Shaping a nanobody against a rhodanese-like protein

A tryptophan sits on a strand of our target, a rhodanese-like domain-containing protein from Fodinibius, its broad ring surrounded by a largely polar site. What should a nanobody offer such a surface? The structures and binding effects that follow may be plausible, but all are computed and none is measured.

Target: MQRISATHLHDRMTSENRPVLINALSEEAFEAKRIPGSINITEHNLECATNVIPDKDQDIVVYCANADCDASPKLAEKLTEMGYNNVWDFEEGLAGWRSEGYRLTGTDVS

Starting nanobody: QVQLVESGGGLVQAEGSLRLSCLVSGDISSEYYMGWYRQAPGKQREFVARISSDGSTRYADSVRGRFTISKDNSKKTLYLQMGSLQPEDTAVYYCRLAGYKVYWGQGTQVTVSS

Predicted starting complex, target first:
């Protein structure tokens, strides 16, 4: 499973070749605090990924709360098994993103 | 700054073989995907194969068993060994690197005659 750092993810999100960015946390957590531009997919609604991301060649980055959270590597593995060819895990998650000073959005973000 | 240069394309008869190379110049991240894509006349560019920095591979169904992707880290070169070539494999083949940024090569023409 290929990993991506916060600075590399930020560079990719601001480029012409943006990955689809997946927040693997609960819908409630996603709405409260998320990286701008992310969508919410969990193992509980994973089937909808093929409708939302029909292109198996689309670069995908999955993240959750921090490096101790295993929801993102598990979801990334399942997406790979579904046939997505370029799946990345942003292991540092929300914590790493905030640590670099990058903006978060959501109902709990001032 | 990263540049990708493909080579090894050409004209080959059906059932023949070719090996494509993609030479990478510049700094590559420690984590990446490198891959081959192809575009036939009048069609959209399609995935052929990719290899991760740790060596994990995936192939399009249309080439599985006939094509082999590999890399030589010391030469910073990605390879595509193409066997049992058919006319429908005729396309421009592009090298792609997804690392710090996404980079594409200029492509190399592969033409398979019947």
């Amino acid at each position: 499973m290929q990993r991506i750092s916060a600075t590399h993810l930020h560079d990719r999100m601001t480029s012409e070749n943006r990955p689809v960015l997946i927040n693997a946390l609960s819908e409630e957590a996603f709405e409260a605090k998320r990286i701008p531009g992310s969508i919410n997919i969990t193992e509980h609604n994973l089937e909808c990924a093929t409708n939302v991301i029909p292109d198996k060649d689309q670069d995908i980055v999955v993240y959750c709360a921090n490096a101790d959270c295993d929801a993102s590597p598990k979801l990334a593995e399942k997406l790979t098994e579904m046939g997505y060819n370029n799946v990345w895990d942003f292991e540092e998650g929300l914590a790493g993103w905030r640590s670099e000073g990058y903006r978060l959005t959501g109902t709990d973000v001032s | 700054q990263v540049q990708l240069v493909e080579s090894g394309g050409g004209l080959v008869q059906a059932e023949g073989s070719l090996r494509l190379s993609c030479l990478v110049s510049g700094d590559i991240s420690s984590e990446y995907y490198m891959g081959w894509y192809r575009q036939a006349p009048g069609k959209q560019r399609e995935f052929v194969a990719r290899i991760s920095s740790d060596g994990s591979t995936r192939y399009a169904d249309s080439v599985r068993g006939r094509f082999t992707i590999s890399k030589d880290n010391s030469k910073k070169t990605l390879y595509l060994q193409m066997g049992s070539l058919q006319p429908e494999d005729t396309a421009v083949y592009y090298c792609r690197l997804a690392g710090y940024k996404v980079y594409w090569g200029q492509g190399t023409q592969v033409t398979v005659s019947s």

Numbering runs sequentially along each chain, without an antibody scheme. Every substitution is in the binder, and each mutant is made from, and compared with, the best design so far.

Problem: How would you describe the impact of tyrosine 33 to glutamate on binding?

Solution: Strongly negative, the prediction says. In CDR1, Tyr33 lies against the target's Gln2, Asn86, Val87 and Trp88 and hydrogen-bonds to the Val87 backbone. The mutant cannot be placed reliably, perhaps because a charged carboxylate is a poor cover for this patch.

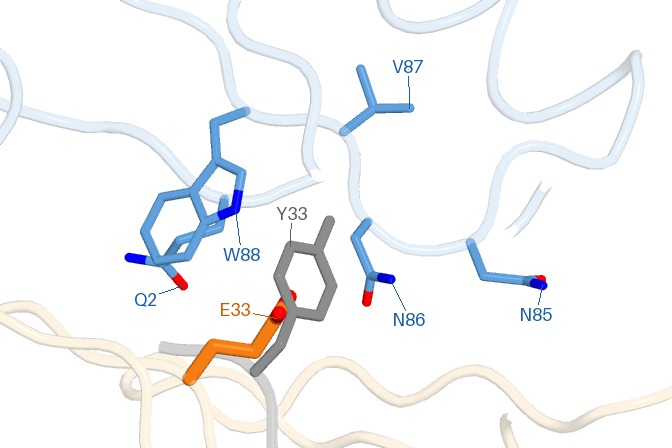
Tyrosine 33 to glutamate near the target's Gln2, Asn86, Val87 and Trp88, with the old side chain gray, the new one orange and target residues blue. Here and below, any dashes link polar atoms that lie close in one sampled model; only those that persist from model to model count as bonds in the text.

Problem: Is alanine 98 to serine harmful or helpful to the complex?

Solution: Predicted to be very helpful, so we keep it. Ala98, in CDR3, only grazes the target's Arg12, Asp59 and Trp88, whereas serine hydrogen-bonds to Arg12 and Asp59. A small hydroxyl that both accepts and donates seems well suited to opposite charges. The binder's Gly99 backbone also gains a bond to Arg12, and its Tyr37 one to the target's Asp57.

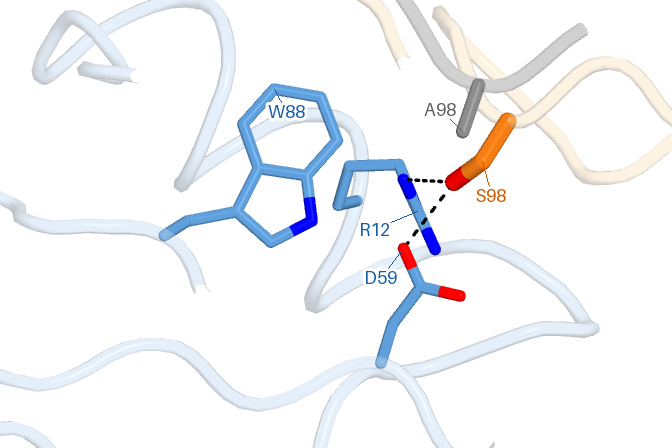
Alanine 98 to serine beside the target's Arg12, Asp59 and Trp88.

Problem: What consequence does arginine 50 to glycine have for binding?

Solution: Binding is expected to become much weaker. Arg50, in CDR2, hydrogen-bonds to the backbone of the target's Asn85. Glycine has no side chain to do so and may loosen the binder's own structure; no trustworthy arrangement of the complex emerges.

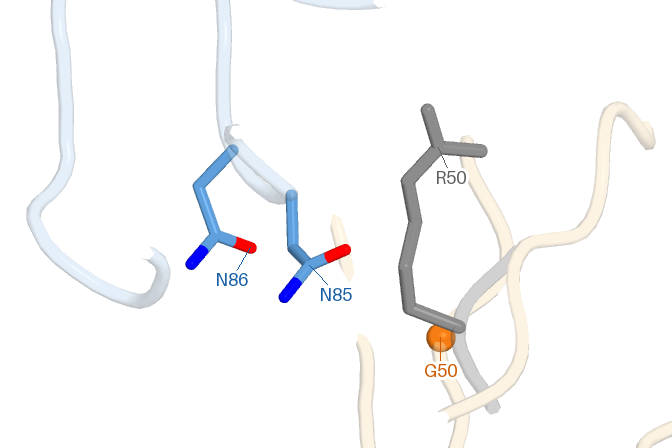
Arginine 50 to glycine near the target's Asn85 and Asn86.

Problem: Tighter or looser binding after serine 52 to threonine and serine 53 to threonine?

Solution: Neither, really, in the model, and the serines stay. In CDR2, position 52 still rests against the target's Gln2, and position 53 still bonds to it through backbone and side chain. Threonine retains the hydroxyl, and its extra methyl apparently adds little.

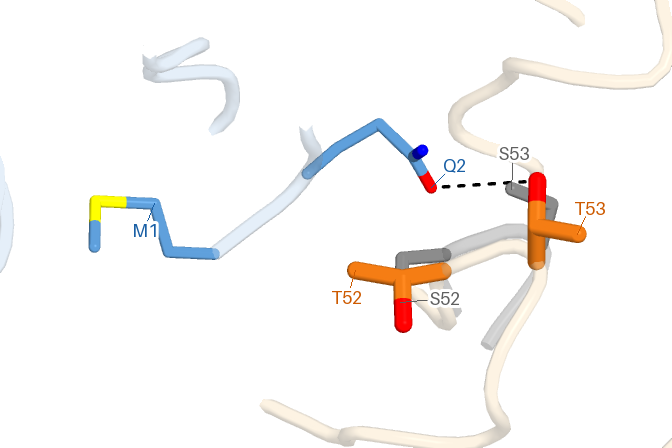
Serines 52 and 53 to threonine beside the target's Met1 and Gln2.

Problem: How would you describe the impact of tyrosine 100 to phenylalanine?

Solution: Negligible, by prediction, so tyrosine remains. This CDR3 ring only brushes the target's His8, Asp11, Arg12 and Ser15, and phenylalanine still brushes His8 and Arg12. The hydroxyl seems dispensable.

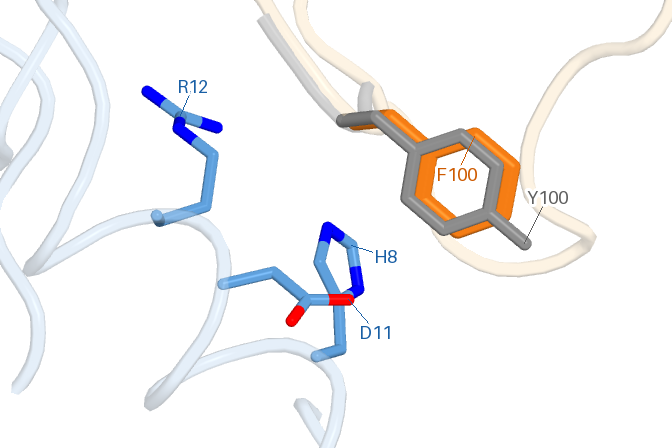
Tyrosine 100 to phenylalanine near the target's His8, Asp11 and Arg12.

Problem: Does glycine 99 to leucine harm or help the complex?

Solution: Neither; it is computed to be roughly neutral, and we leave it behind. This CDR3 position bonds to the target's His8 and Arg12 through its backbone, which leucine does equally. The added bulk finds no partner of its own.

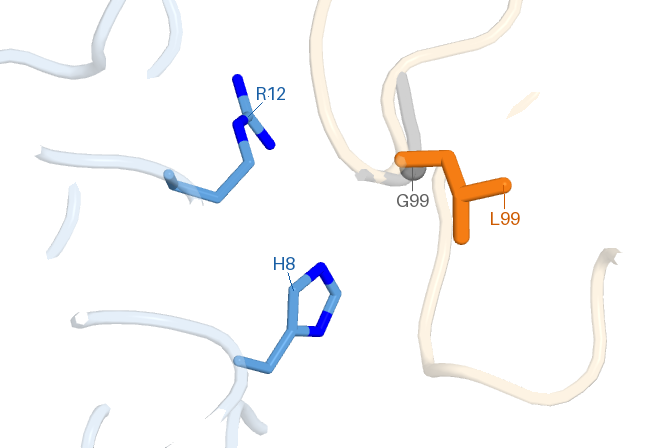
Glycine 99 to leucine beside the target's His8 and Arg12.

Problem: What follows for binding from tyrosine 32 to methionine together with arginine 58 to glutamine?

Solution: Much weaker binding is predicted. Tyr32, in CDR1, lightly touches the target's Gln2 and Trp88; methionine grazes only Gln2. Arg58, in CDR2, lies along the target's Gly83 and Asn85 and bonds to Asn85 and the Thr80 backbone, while the shorter glutamine keeps only the Asn85 bond. The binder's Ser98 also loses its bond to Arg12. Lost reach may matter, but we cannot divide the blame.

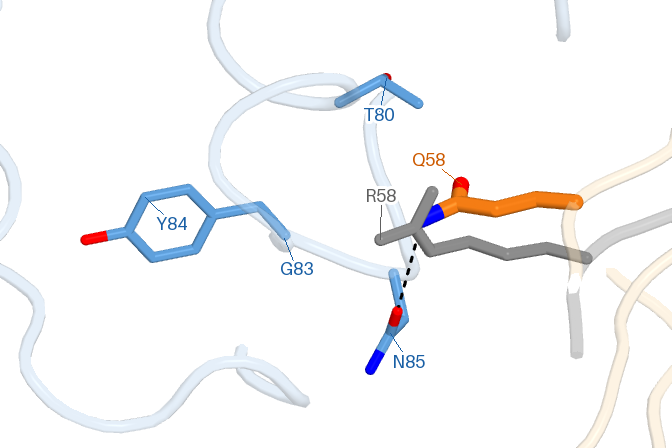
Arginine 58 to glutamine near the target's Thr80, Gly83, Tyr84 and Asn85.

Problem: Tighter or looser after serine 29 to tyrosine?

Solution: About the same, as modelled, and serine stays. Ser29, in CDR1, just reaches the target's His8, while tyrosine settles against it. But the binder's Glu31 loses its hold on the target's Ile4 and Ser5 as other contacts form, so gains and losses may cancel.

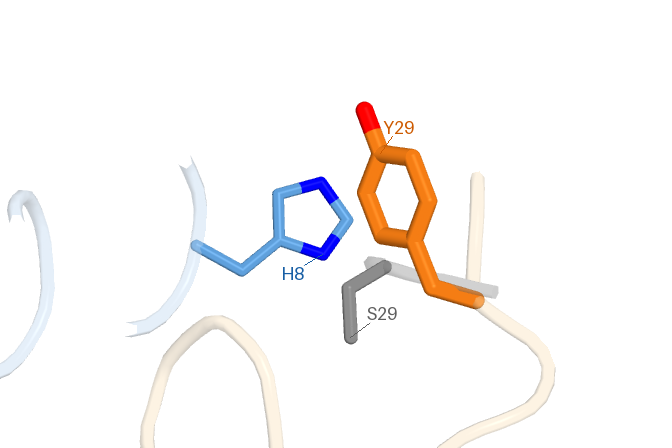
Serine 29 to tyrosine beside the target's His8.

Problem: How would you describe the impact of serine 29 to arginine with serine 52 to tyrosine?

Solution: Strongly negative, by prediction, with no dependable placement of the binder. Small residues beside the target's His8 and Gln2, respectively, both become large. Position 29 has already accepted tyrosine, so crowding at 52 is a reasonable suspicion, though arginine's charge could also be responsible.

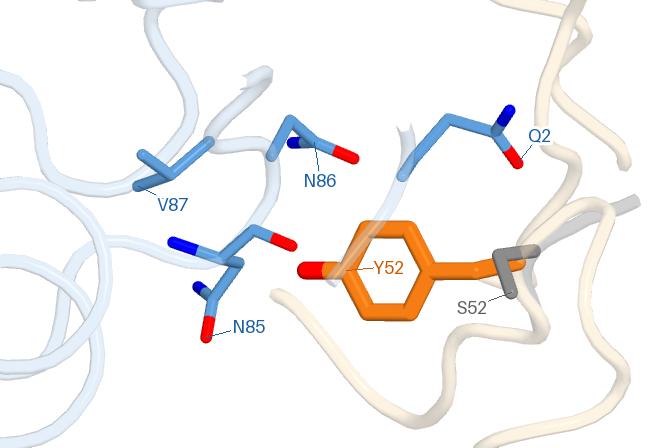
Serine 52 to tyrosine, laid onto the earlier design's pose, near the target's Gln2, Asn85, Asn86 and Val87.

Problem: Is glycine 99 to serine harmful or helpful?

Solution: Helpful, the prediction says, and it joins Ser98 in the best design so far. The backbone bonds to the target's His8 and Arg12 are unchanged. Elsewhere, the binder's Glu31 gains a bond to the target's Ser5, Tyr33 to the Gln2 backbone and Arg96 to the Asp57 backbone. The last two also appear in neutral mutants, so the contacts do not really explain why serine helps where leucine does not.

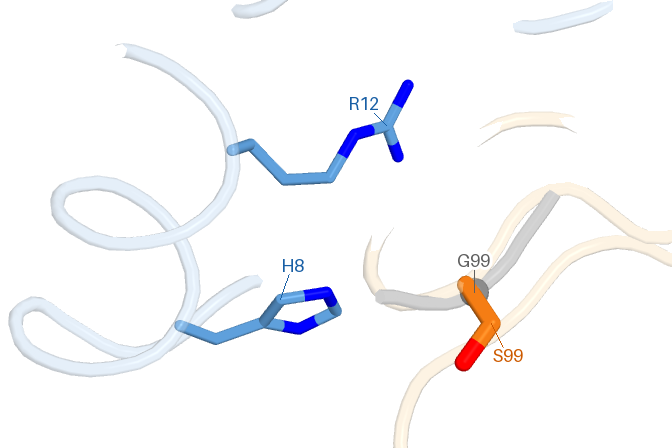
Glycine 99 to serine beside the target's His8 and Arg12.

Problem: What consequence do arginine 50 to serine and serine 53 to tyrosine have?

Solution: Binding is expected to weaken sharply, and the complex cannot be modelled with assurance. Serine may be too short for Arg50's bond to the target's Asn85 backbone, and tyrosine too bulky for Ser53's bonds to Gln2. Either could suffice.

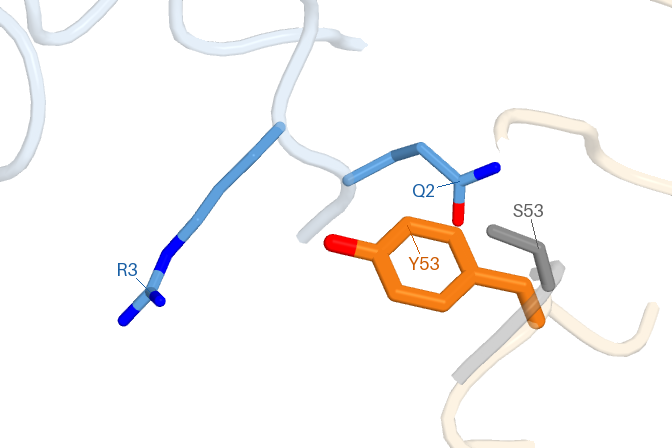
Serine 53 to tyrosine near the target's Gln2 and Arg3.

Problem: Tighter or looser binding after arginine 58 to lysine?

Solution: Neither, in the computation, so arginine stays for now. Lysine keeps the bond to the target's Asn85 and still leans on Thr80, but gives up the Thr80 backbone bond and the packing along Gly83 and Asn85. A long, positive side chain appears to be enough.

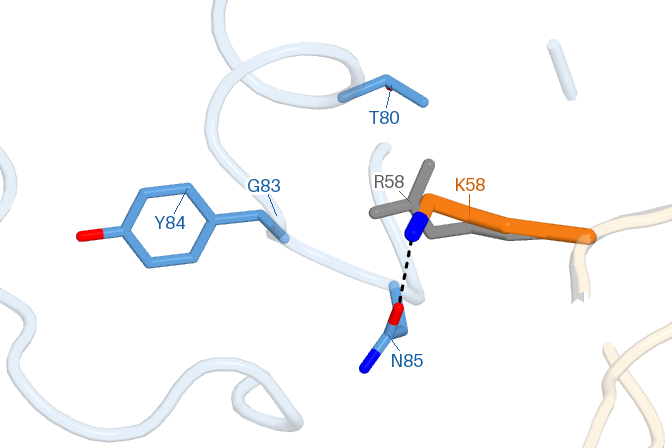
Arginine 58 to lysine near the target's Thr80, Gly83, Tyr84 and Asn85.

Problem: How would you describe the impact of arginine 96 to leucine?

Solution: Strongly negative, as predicted, with no credible pose left. Arg96, in CDR3, forms a salt bridge with the target's Asp59 and bonds to Asn86 and the Asp57 backbone. Leucine offers neither charge nor side-chain donors, which probably leaves this acidic loop unsatisfied.

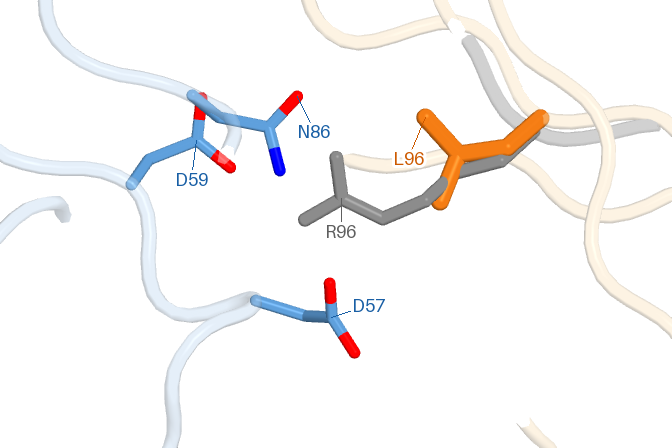
Arginine 96 to leucine, laid onto the earlier design's pose, near the target's Asp57, Asp59 and Asn86.

Problem: Is glutamate 31 to glutamine, paired with arginine 50 to asparagine, harmful or helpful?

Solution: Very harmful, the model suggests. Glu31, in CDR1, lies against the target's Ile4 and Ser5 and bonds to Ser5 and His8; glutamine shifts to Gln2 and Arg3. Asn50 preserves the bond to the target's Asn85 backbone, so that bond alone cannot secure the complex. The binder's Lys101 also loses a salt bridge with the target's Glu16. Each substitution removes a charge, and neither is tested alone.

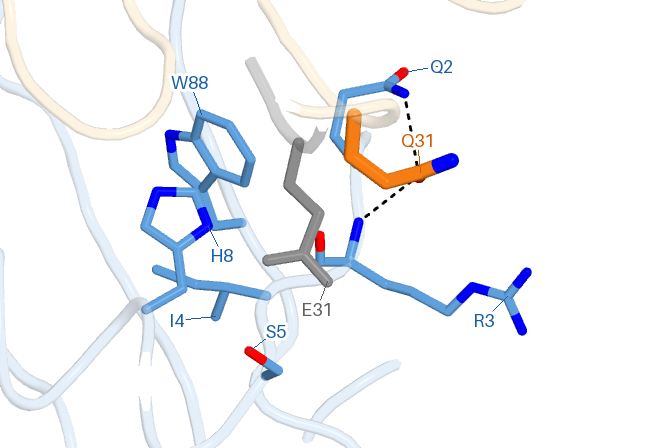
Glutamate 31 to glutamine near the target's Gln2, Arg3, Ile4, Ser5, His8 and Trp88.

Problem: What consequence do tyrosine 33 to leucine and serine 98 to aspartate have?

Solution: Predicted binding becomes far weaker, and the binder's position is left uncertain. Leucine cannot make Tyr33's bonds to the target's Gln2 and Val87 backbones. Aspartate replaces a hydroxyl bridging Arg12 and Asp59, and may repel the latter. This pair cannot tell us whether leucine alone would be tolerated.

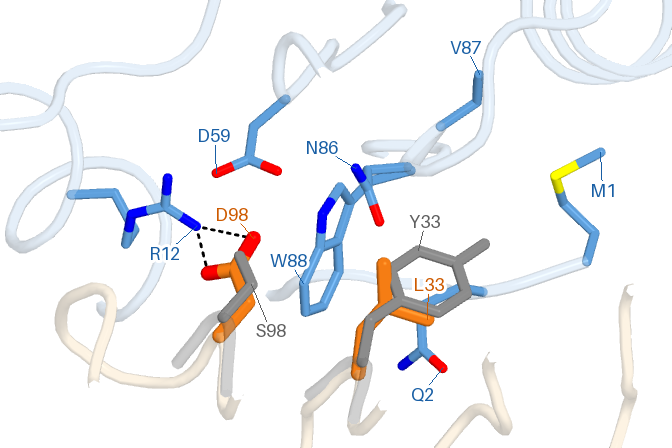
Tyrosine 33 to leucine and serine 98 to aspartate near the target's Gln2, Arg12, Asp59, Val87 and Trp88.

Problem: Tighter or looser after tyrosine 33 to isoleucine with arginine 58 to lysine?

Solution: Tighter, by prediction, and both are carried forward. Isoleucine gives up tyrosine's hydrogen bonds and its contact with the target's Val87, yet nestles against Gln2, Asn86 and Trp88. The binder's Asp54 backbone gains a bond to Gln2. Lys58 behaves as it did alone, when it was neutral, so the gain probably comes from isoleucine, whose compact greasy shape may fit more snugly.

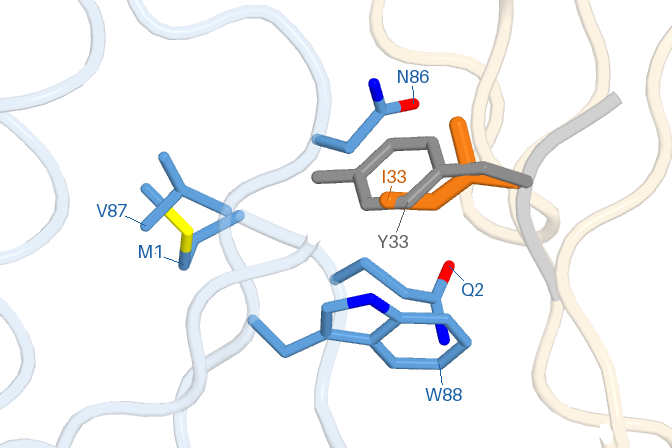
Tyrosine 33 to isoleucine near the target's Gln2, Asn86, Val87 and Trp88.

Problem: How would you describe the impact of isoleucine 33 to threonine?

Solution: Strongly negative, in the model. Threonine still meets the target's Gln2 and Trp88 but loses Asn86, and the binder's Asp54 and Ser29 lose their bonds to Gln2 and His8. It branches like isoleucine but is smaller and more polar; recalling glutamate, we can infer that this spot prefers hydrophobic bulk.

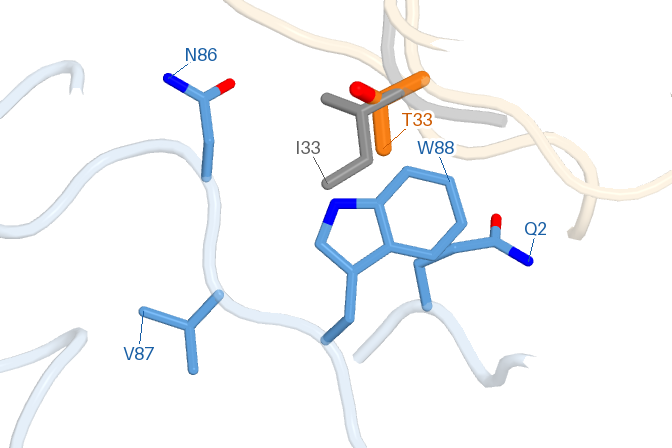
Isoleucine 33 to threonine near the target's Gln2, Asn86, Val87 and Trp88.

Problem: Does serine 98 to leucine harm or help?

Solution: It is expected to do great harm. Leucine presses against the target's Asn86 and Trp88 but forfeits the bonds to Arg12 and Asp59. The binder's Arg96 also loses its links to Asp59 and Asn86, and the Ser99 backbone its bond to Arg12. Bulk here seems to disrupt a whole polar network.

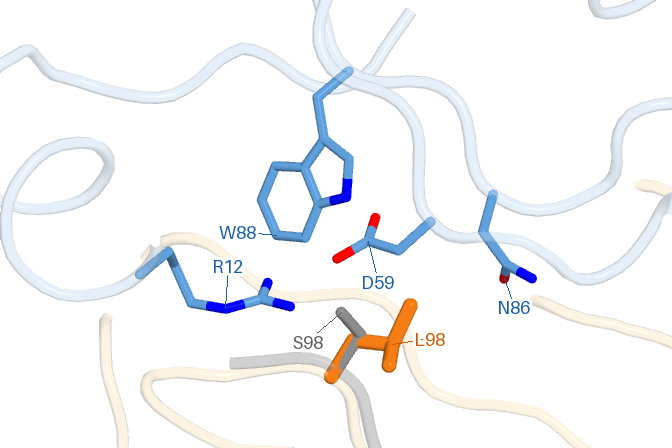
Serine 98 to leucine near the target's Arg12, Asp59, Asn86 and Trp88.

Problem: What consequence do arginine 50 to lysine and arginine 96 to serine have?

Solution: Much weaker binding is predicted, with no convincing fit. Lysine keeps the charge near the target's Asn85, but serine cannot replace the salt bridge to Asp59. Removing Arg96 is already costly alone, so lysine's own effect remains unknown.

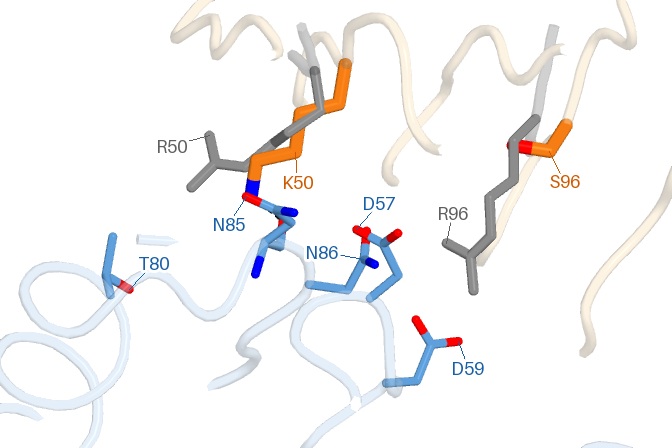
Arginine 50 to lysine and arginine 96 to serine near the target's Asp57, Asp59, Asn85 and Asn86.

The best design overall carries tyrosine 33 to isoleucine, arginine 58 to lysine, alanine 98 to serine and glycine 99 to serine. Its interface is confidently modelled, and its predicted binding is far better than the starting nanobody's.

Final nanobody: QVQLVESGGGLVQAEGSLRLSCLVSGDISSEYIMGWYRQAPGKQREFVARISSDGSTKYADSVRGRFTISKDNSKKTLYLQMGSLQPEDTAVYYCRLSSYKVYWGQGTQVTVSS

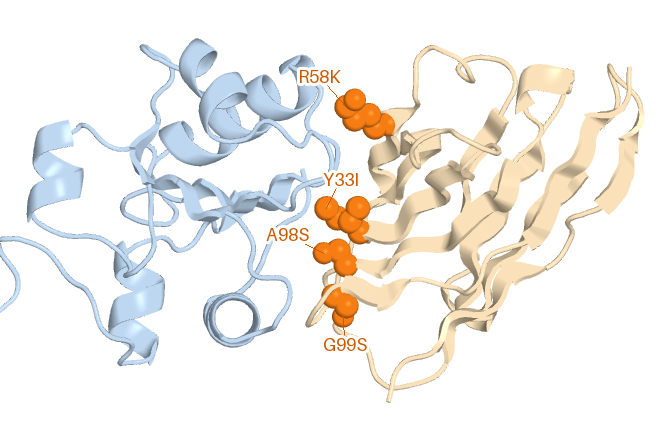
The whole final complex, with the target pale blue, the binder pale orange and side chains that differ from the start as orange spheres.

So what does this target want? The predictions favor a polar network in the binder's CDR3: arginine at 96 for the target's Asp59, a small hydroxyl at 98 between Arg12 and Asp59, and serine at 99, whose backbone meets His8 and Arg12. Beside the target's Trp88, they favor a substantial hydrophobic residue at binder position 33, with isoleucine the best tried.

They also favor keeping the binder's Arg50 and a long positive residue at 58 facing the target's Asn85, and, less certainly, Glu31 by Ser5 and His8 and small hydroxyl residues at 52 and 53 by Gln2. Binder positions 29 and 100 show some tolerance. What the predictions discourage is a charged or small polar residue at 33, bulk at 98, and the loss of arginine at 50 or 96.